Student: The target is adenylyl-sulfate kinase from Verrucomicrobium: MTACSSCPPPSAHSSQPVYWFYGRSGAGKTTLLWEVAARLEERGRKVFCLDGDELRRGLCRDLGFTEEHRNENHRRAAEVAGLAAQQGLTVLVATMAPRAAYRDAVAAVLGQRLRWFYVNASLETCCRRDPKGLYQRPSGAGHPQDVPFEPPAGEHLHVTLNTEETSIASCVAIALEQIAREECSADGVEVSP

The starting minibinder is: QKDFDFSDEEFLKDFKEQFPDFSEGILKIFLKLYKILKKFSGSSKTAYDRAISFMREYKKKVS

This is the structural model for those sequences.
């Protein structure tokens, strides 16, 4: 029971995951991130969160909405997330990440730490919800459709959270179960000296 | 002796002096990291040292 199943505290050299929620504006990413974070904190976890609004207010305040700037936004978020994970924190991130290229840039930084949650809702539903009013903006002024959203299409490892068909509470439970599985299945991996 | 137990304002001032090219928004992210590390390390000095190391590593990655 004890030798290989114990869950030691994370360290700066641990393989602490970064959990990244992505999907269309209005799909529910921010709500899911904060609800999952709250539940992890209730369970005594050290949680570090980044979301797209926070990035635009600070870390990425100098970046606009060109392809190059959106890619750099994601790269910077990944760098901060990776460094926080190296400190032993459970890291949660939420961004739209609409292009496969942006998701690839994130993966290039985070490597095996990265765990995706695809927050899925149809464009119609996201436009109807529009909790931030972003779909009311003119084209080219930060409208969510200024860059086409490319759904996951390949063998990219992710868990899909269907907020259109499943309650927020159920999606939170799914995410928490997956996080628990990731923690437990990693217990058998030997740590190098 | 310096105990490294910074208020939010003291942290931001100290780090702005060391990293003048970083915006207040970036520094607030590192303040968040410092506060989490302080809570779980039990040592303000350890949290401060880790936050400095984090900032230096980040600067290399975005330069």
């Amino acid at each position: 029971m004890t030798a290989c199943s114990s869950c030691p505290p994370p360290s700066a050299h641990s393989s602490q995951p970064v959990y990244w929620f992505y999907g269309r504006s209005g799909a529910g990413k921010t709500t899911l991130l904060w609800e999952v974070a709250a539940r992890l904190e209730e369970r005594g976890r050290k949680v570090f969160c980044l979301d797209g609004d926070e990035l635009r207010r600070g870390l990425c305040r100098d970046l606009g909405f060109t392809e190059e700037h959106r890619n750099e936004n994601h790269r910077r978020a990944a760098e901060v997330a990776g460094l926080a994970a190296q400190q032993g924190l459970t890291v949660l991130v939420a961004t739209m990440a609409p292009r496969a290229a942006y998701r690839d840039a994130v993966a290039a930084v985070l490597g095996q730490r990265l765990r995706w949650f695809y927050v899925n809702a149809s464009l119609e539903t996201c436009c109807r919800r529009d909790p931030k009013g972003l779909y009311q903006r003119p084209s080219g002024a930060g409208h969510p459709q200024d860059v086409p959203f490319e759904p996951p299409a390949g063998e990219h490892l992710h868990v899909t959270l269907n907020t259109e068909e499943t309650s927020i509470a159920s999606c939170v439970a799914i995410a928490l179960e997956q996080i628990a599985r990731e923690e437990c299945s990693a217990d058998g991996v030997e740590v190098s000296p | 002796q310096k105990d490294f137990d910074f208020s939010d304002e003291e942290f931001l001032k100290d780090f702005k002096e060391q990293f003048p090219d970083f915006s207040e928004g970036i520094l607030k992210i590192f303040l968040k990291l410092y506060k989490i590390l302080k809570k779980f390390s039990g040592s303000s000095k350890t949290a401060y040292d880790r936050a400095i190391s984090f900032m230096r590593e980040y600067k290399k990655k975005v330069s």

Tutor: All structures and binding effects here are computed predictions, not experimental findings.

Student: What does I26V+K32G+Y58F do? Binder I26 rests on target L59, and Y58 on target L59 and V80. Binder K32 lies against target F48, hydrogen-bonds to the C49 backbone and forms a salt bridge with E54.

Tutor: It scores below the starting design, which remains the incumbent. The mutant has no reliable predicted placement on the target. Losing the lysine side chain could be costly, but the mutations cannot be judged separately.

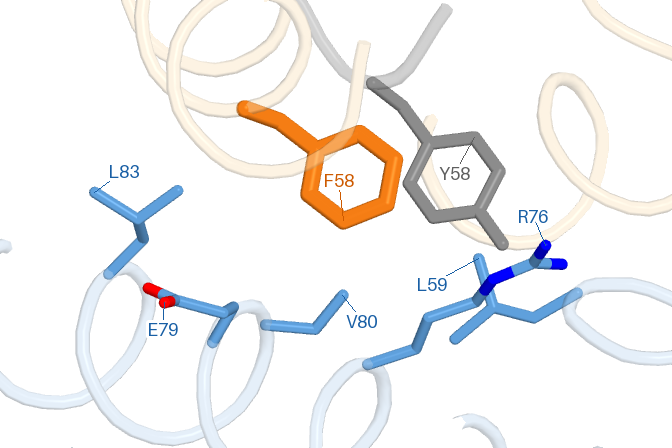
Y58F beside target L59, R76, E79, V80 and L83, with the old side chain gray, the new one orange and target residues blue. Only one of the repeated predictions is pictured each time, with dashes for its possible hydrogen bonds; the text counts only contacts that most of the models share.

Student: And L37K+F40A? In the binder's second helix, L37 touches target Q87 and F40 touches target K46.

Tutor: A predicted loss, again with no dependable binding geometry, so there are no new contacts to interpret. Both mutations are dropped.

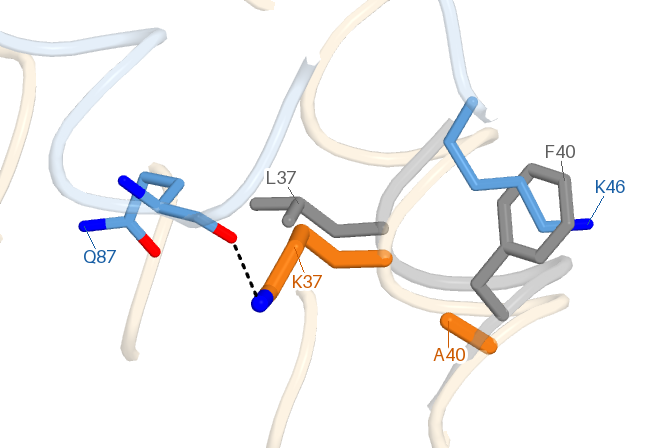
L37K+F40A with target K46 and Q87.

Student: What about S23D+I26K? Binder S23, in a loop, grazes target G58, while I26 sits on target L59.

Tutor: This mutant is predicted to bind much more tightly and becomes the incumbent. K26 keeps the L59 contact and adds a salt bridge to target D62, though it also nears the positive R76. D23 just reaches target R61. The pair probably complements the charges on this target loop, but neither mutation is tested alone.

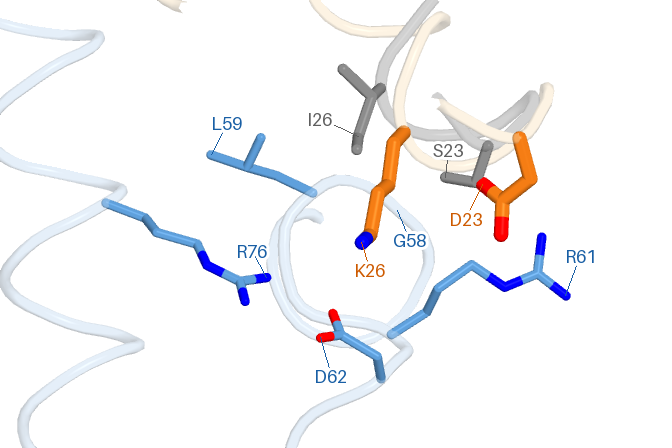
S23D+I26K with target G58, L59, R61, D62 and R76.

Student: How does F40D fare? Binder F40 now lies against target R45 and K46.

Tutor: It brings a large predicted gain and is carried forward. D40 still touches K46, and an acid plausibly suits this basic patch better than an aromatic ring. Contacts also form elsewhere: binder K26 with target R61, binder F30 with target L59, and binder V62 with target E79.

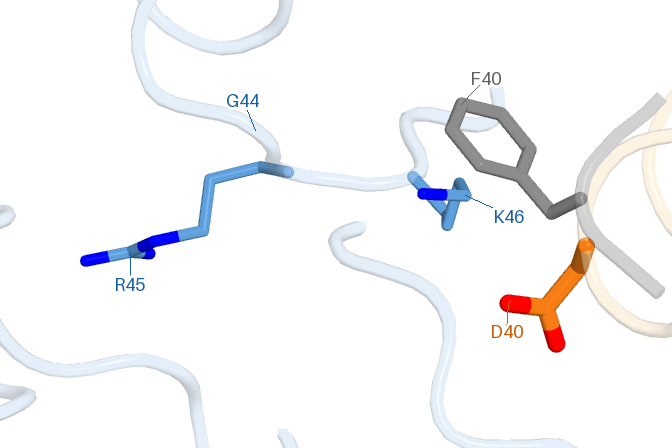
F40D with target G44, R45 and K46.

Student: And Y48H? Binder Y48, in the third helix, has no persistent contact with the target.

Tutor: It scores below the incumbent. Histidine makes no lasting contact either, and binder K26 loses its hold on target R61. The contacts leave the cause unclear, though the tyrosine may support the binder's own fold.

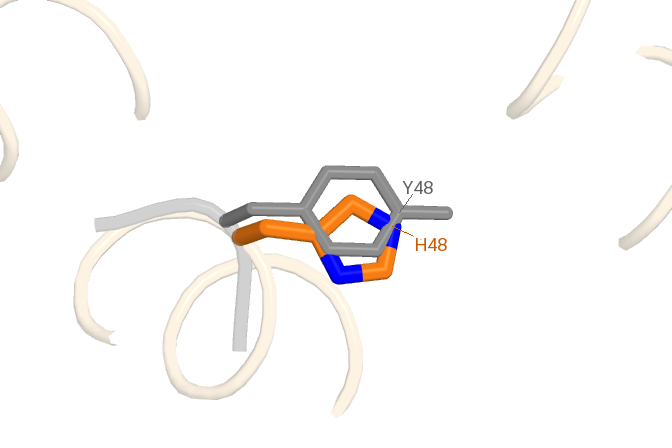
Y48H, with no target residue near enough to draw.

Student: What happens with D23E+K32R+V62A? Binder D23 now leans on and pairs with target R61, K32 engages target F48, C49 and E54, and V62 touches target R75 and E79.

Tutor: The mutant is predicted to destabilize the complex greatly. E23 keeps the salt bridge but not the packing, and A62 only brushes R75. R32 retains the C49 backbone bond while losing F48 and E54, so preserving a charge does not guarantee preserving its contacts. Any of these changes could contribute.

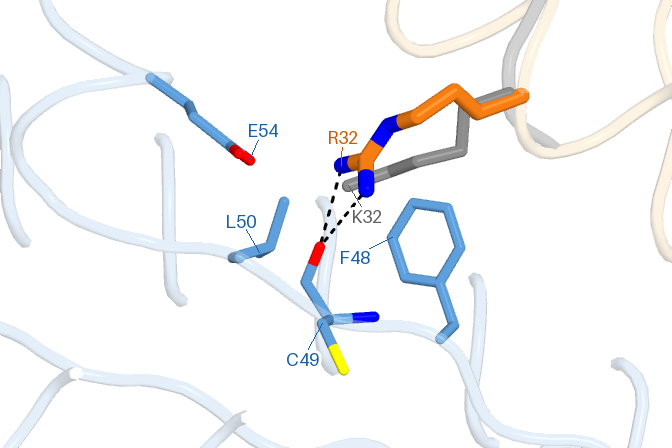
K32R with target F48, C49, L50 and E54.

Student: What about K32M alone, replacing the binder lysine that meets target F48, C49 and E54?

Tutor: It is predicted to bind far more weakly. Methionine still lies on F48, but makes neither the backbone hydrogen bond nor the salt bridge. Its shape resembles lysine's, so the charged tip is probably what matters.

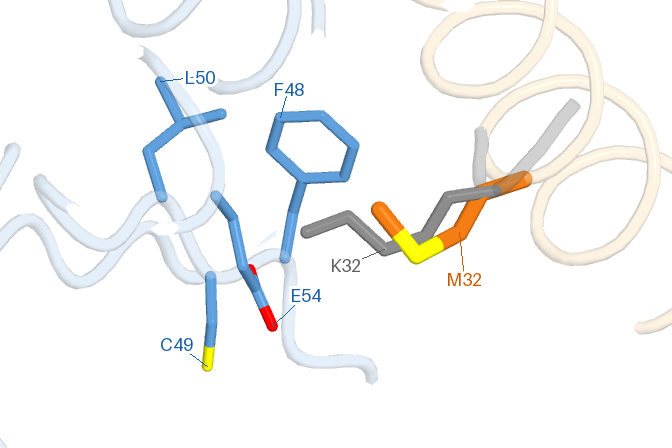
K32M with target F48, C49, L50 and E54.

Student: And F30W? Binder F30, in the second helix, rests on target L59.

Tutor: That is predicted to stabilize the complex, and it joins the incumbent. W30 also rests on L59, and the larger ring may cover the leucine better. The contacts alone do not show why it helps, especially as binder I29 draws back from target F48 and L50.

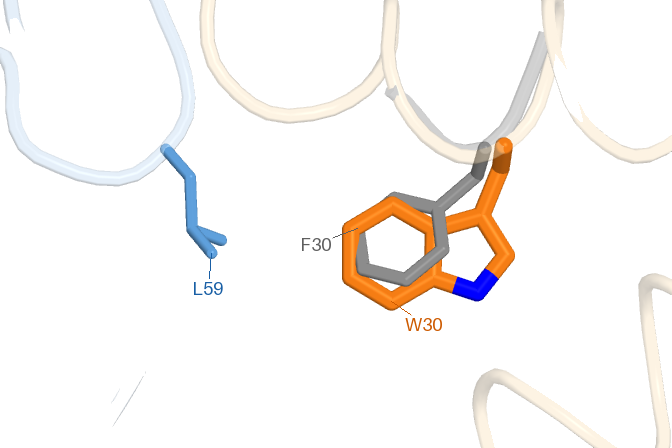
F30W with target L59.

Student: How about K26E+I29F? Binder K26 lies along target G58, L59, R61 and D62, with a salt bridge to D62. Binder I29 only skims target F48, L50, E54, L59 and V80.

Tutor: A large predicted loss. F29 settles against F48, L50, L59 and V80, but E26 keeps only L59. Binder K32 also leaves target F48, and a salt bridge between binder D40 and target K46 disappears. Reversing the charge beside D62 is a likely cause, although the bulky ring could also displace its neighbors.

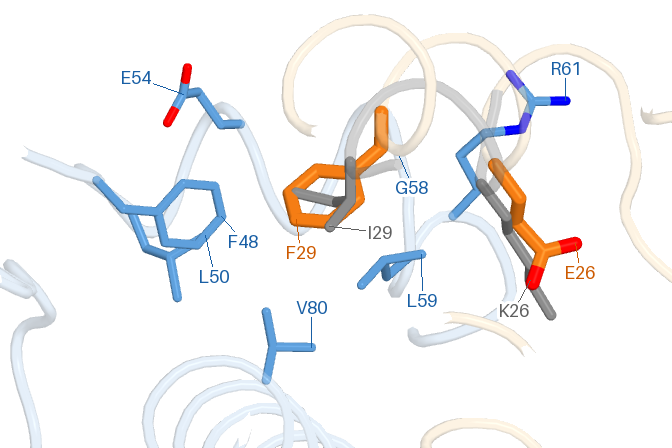
K26E+I29F with target F48, L50, E54, G58, L59, R61 and V80.

Student: What does V62M do? Near the binder's C terminus, V62 now makes only glancing contact with target R75.

Tutor: It scores about level with the incumbent and is not kept. M62 reaches target R75 and E79, while binder K61 loses target L83. The changes may offset each other.

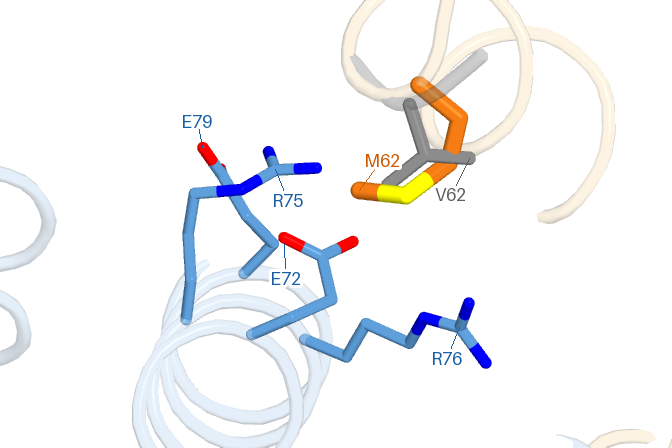
V62M with target E72, R75, R76 and E79.

Student: And D40Y+F54V+Y58F? Binder D40 pairs with target K46, F54 covers target V80, L83 and A84, and Y58 touches target L59, E79, V80 and L83.

Tutor: The predicted binding is essentially unchanged, so the incumbent stays. Y40 touches K46 without a salt bridge, V54 meets L83 and Q87, and F58 loses only L83. Meanwhile binder I29 closes onto target F48, L50 and L59. Gains may be masking losses, so no single mutation can be called neutral.

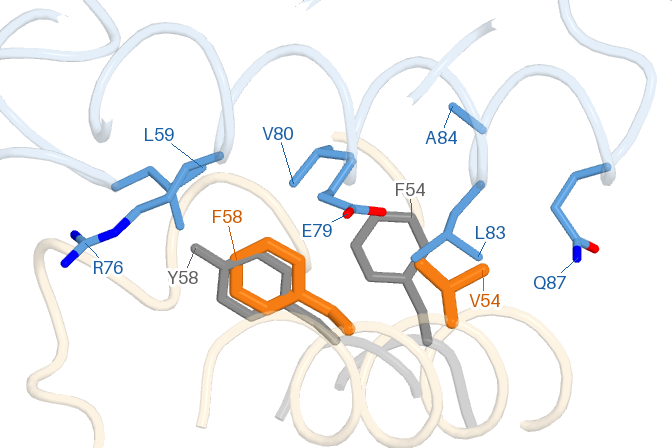
F54V+Y58F with target L59, R76, E79, V80, L83, A84 and Q87.

Student: What about K32M now that the binder carries W30? K32 still contacts target F48, the C49 backbone and E54.

Tutor: It scores far below the incumbent here too. M32 keeps only F48, while binder L33 loses F48 and binder K26 stops packing against target D62. The repeat strengthens the inference that lysine's polar contacts anchor this helix.

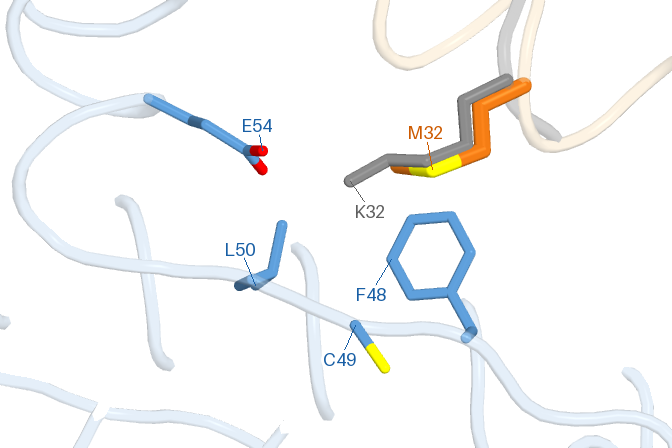
K32M with target F48, C49, L50 and E54.

Student: And K26H? Binder K26 runs along the target loop from G58 to D62, pairing with D62 and lying close to R76.

Tutor: Predicted binding is much weaker. H26 touches target L59 and hydrogen-bonds to its backbone, but gives up G58, R61 and D62. Histidine is shorter and mostly neutral. Like isoleucine and glutamate here, it forms no salt bridge to D62, which suggests that lysine's reach and charge both count.

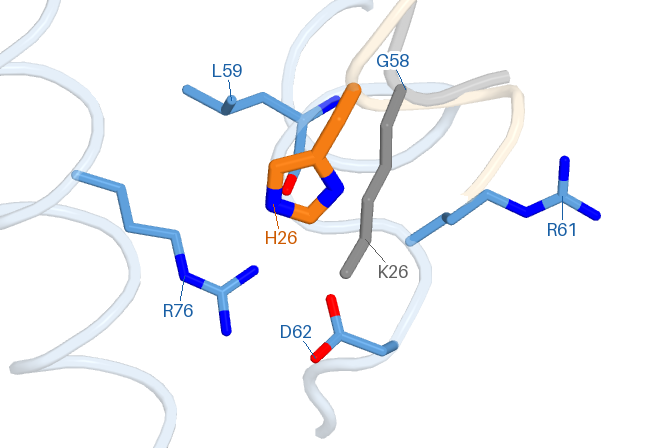
K26H with target G58, L59, R61, D62 and R76.

Student: How does D23E+K61R compare? Binder D23 packs and pairs with target R61. Binder K61 touches target E79 and L83, with a salt bridge to E79 and a backbone hydrogen bond to target R75.

Tutor: It is predicted to destabilize the complex. The binder's new arginine reproduces the lysine's contacts. E23 again keeps its salt bridge but loses the packing, and binder D40 loses its bridge to target K46. The longer acid may fit less well, though this pair cannot establish that.

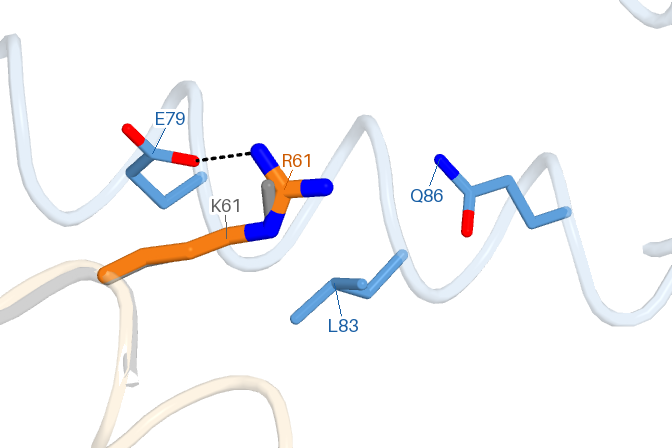
K61R with target E79, L83 and Q86.

Student: What about F54V+K61R+V62I, all in the binder's third helix? F54 sits on target V80, L83 and A84, K61 engages target R75, E79 and L83, and V62 grazes target R75.

Tutor: A predicted gain, making this the incumbent. V54 touches target L83 and Q87, binder R61 keeps E79 and L83 without the backbone bond, and I62 rests on target R76. Binder I29 regains target F48 and L50, and binder L37 reaches target L89. The smaller V54 may let the helices settle closer, since I29 also gained contacts in the earlier F54V mutant, but the credit belongs to the combination.

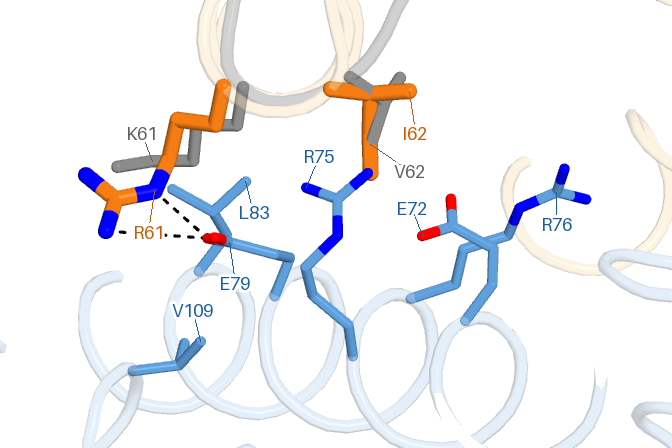
K61R+V62I with target E72, R75, R76, E79, L83 and V109.

Student: And Y34K? Binder Y34, in the second helix, makes no lasting contact with the target.

Tutor: It scores far below the incumbent. K34 makes none either. Binder K39 gains target K46, but binder W30 loses target L59 and binder Y58 loses target L83. The effect seems indirect, perhaps because the tyrosine braces the binder's helices.

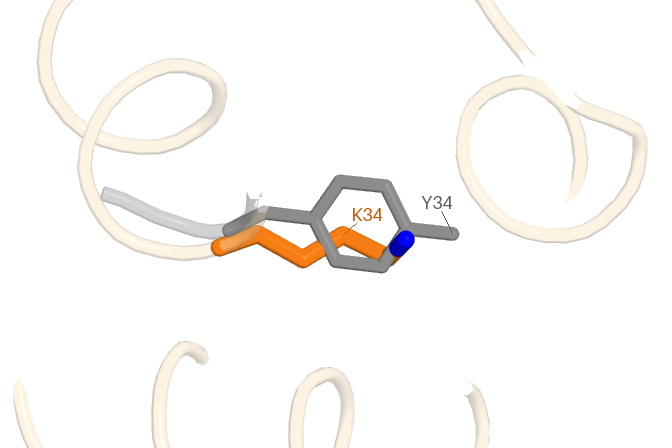
Y34K, with no target residue near enough to draw.

Student: What does L37A+Y58V do? Binder L37 touches target L89, and Y58 spans target L59, E79, V80 and L83.

Tutor: The predicted loss is large. A37 has no stable contact, V58 scarcely reaches V80 and L83, and binder R50 loses its hydrogen bonds to target Q87. Shrinking both side chains probably leaves gaps, though their shares are unknown.

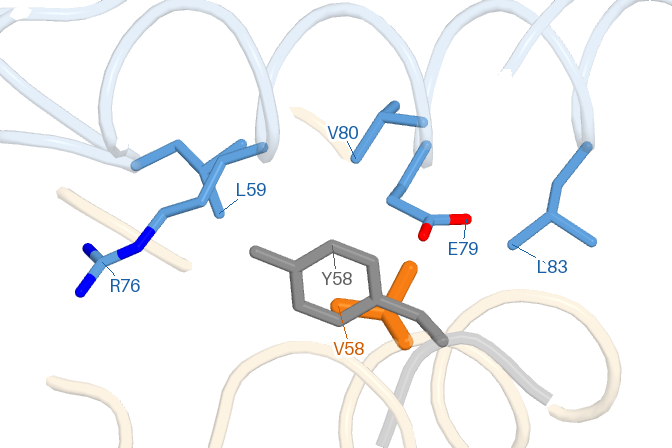
Y58V with target L59, R76, E79, V80 and L83.

Student: And I36N? Binder I36 lies against target F48 and L89.

Tutor: It is predicted to bind more weakly and is discarded. N36 keeps F48 but loses L89. A polar amide is probably a poor match for this hydrophobic patch.

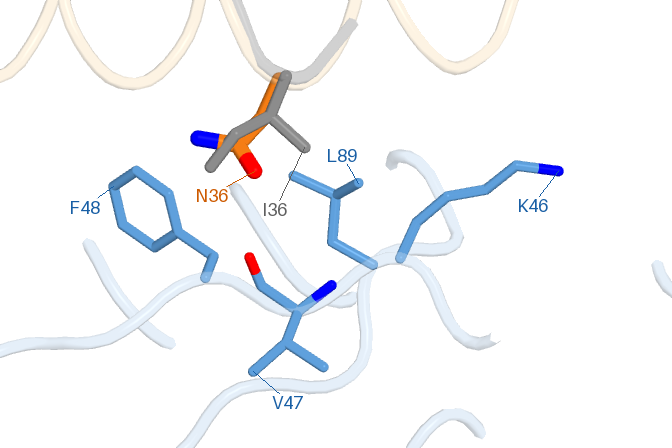
I36N with target K46, V47, F48 and L89.

Student: Which design is best overall?

Tutor: The one carrying S23D+I26K+F30W+F40D+F54V+K61R+V62I, which scores far above the start and has a confidently predicted interface: QKDFDFSDEEFLKDFKEQFPDFDEGKLKIWLKLYKILKKDSGSSKTAYDRAISVMREYKKRIS

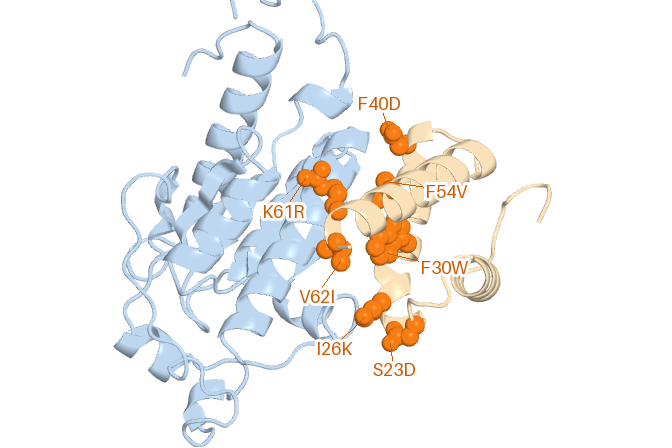
The final complex, with the target pale blue, the binder pale orange and side chains that differ from the start as orange spheres.

Student: So what does this target want from a binder?

Tutor: The predictions favor a hydrophobic center bordered by matched charges. Binder I29, L33, I36 and L37 cover the patch formed by target F48, L50 and L89. Binder W30 rests on target L59, and a large aromatic at binder 58 spans L59, V80 and L83.

At the border, the strongest evidence is for lysine at binder 32, facing target C49 and E54, and at binder 26, facing target D62. Aspartate is favored at binder 40 beside target K46 and, less certainly, at binder 23 beside target R61. Binder 61 offers a positive charge to target E79, binder R50 hydrogen-bonds to target Q87, and V54 and I62 are supported only in combination with K61R.

The predictions argue against removing either key lysine's charge, making binder 36 polar, or shrinking binder 37 and 58 together. They also favor keeping binder Y34 and Y48, even though neither steadily touches the target.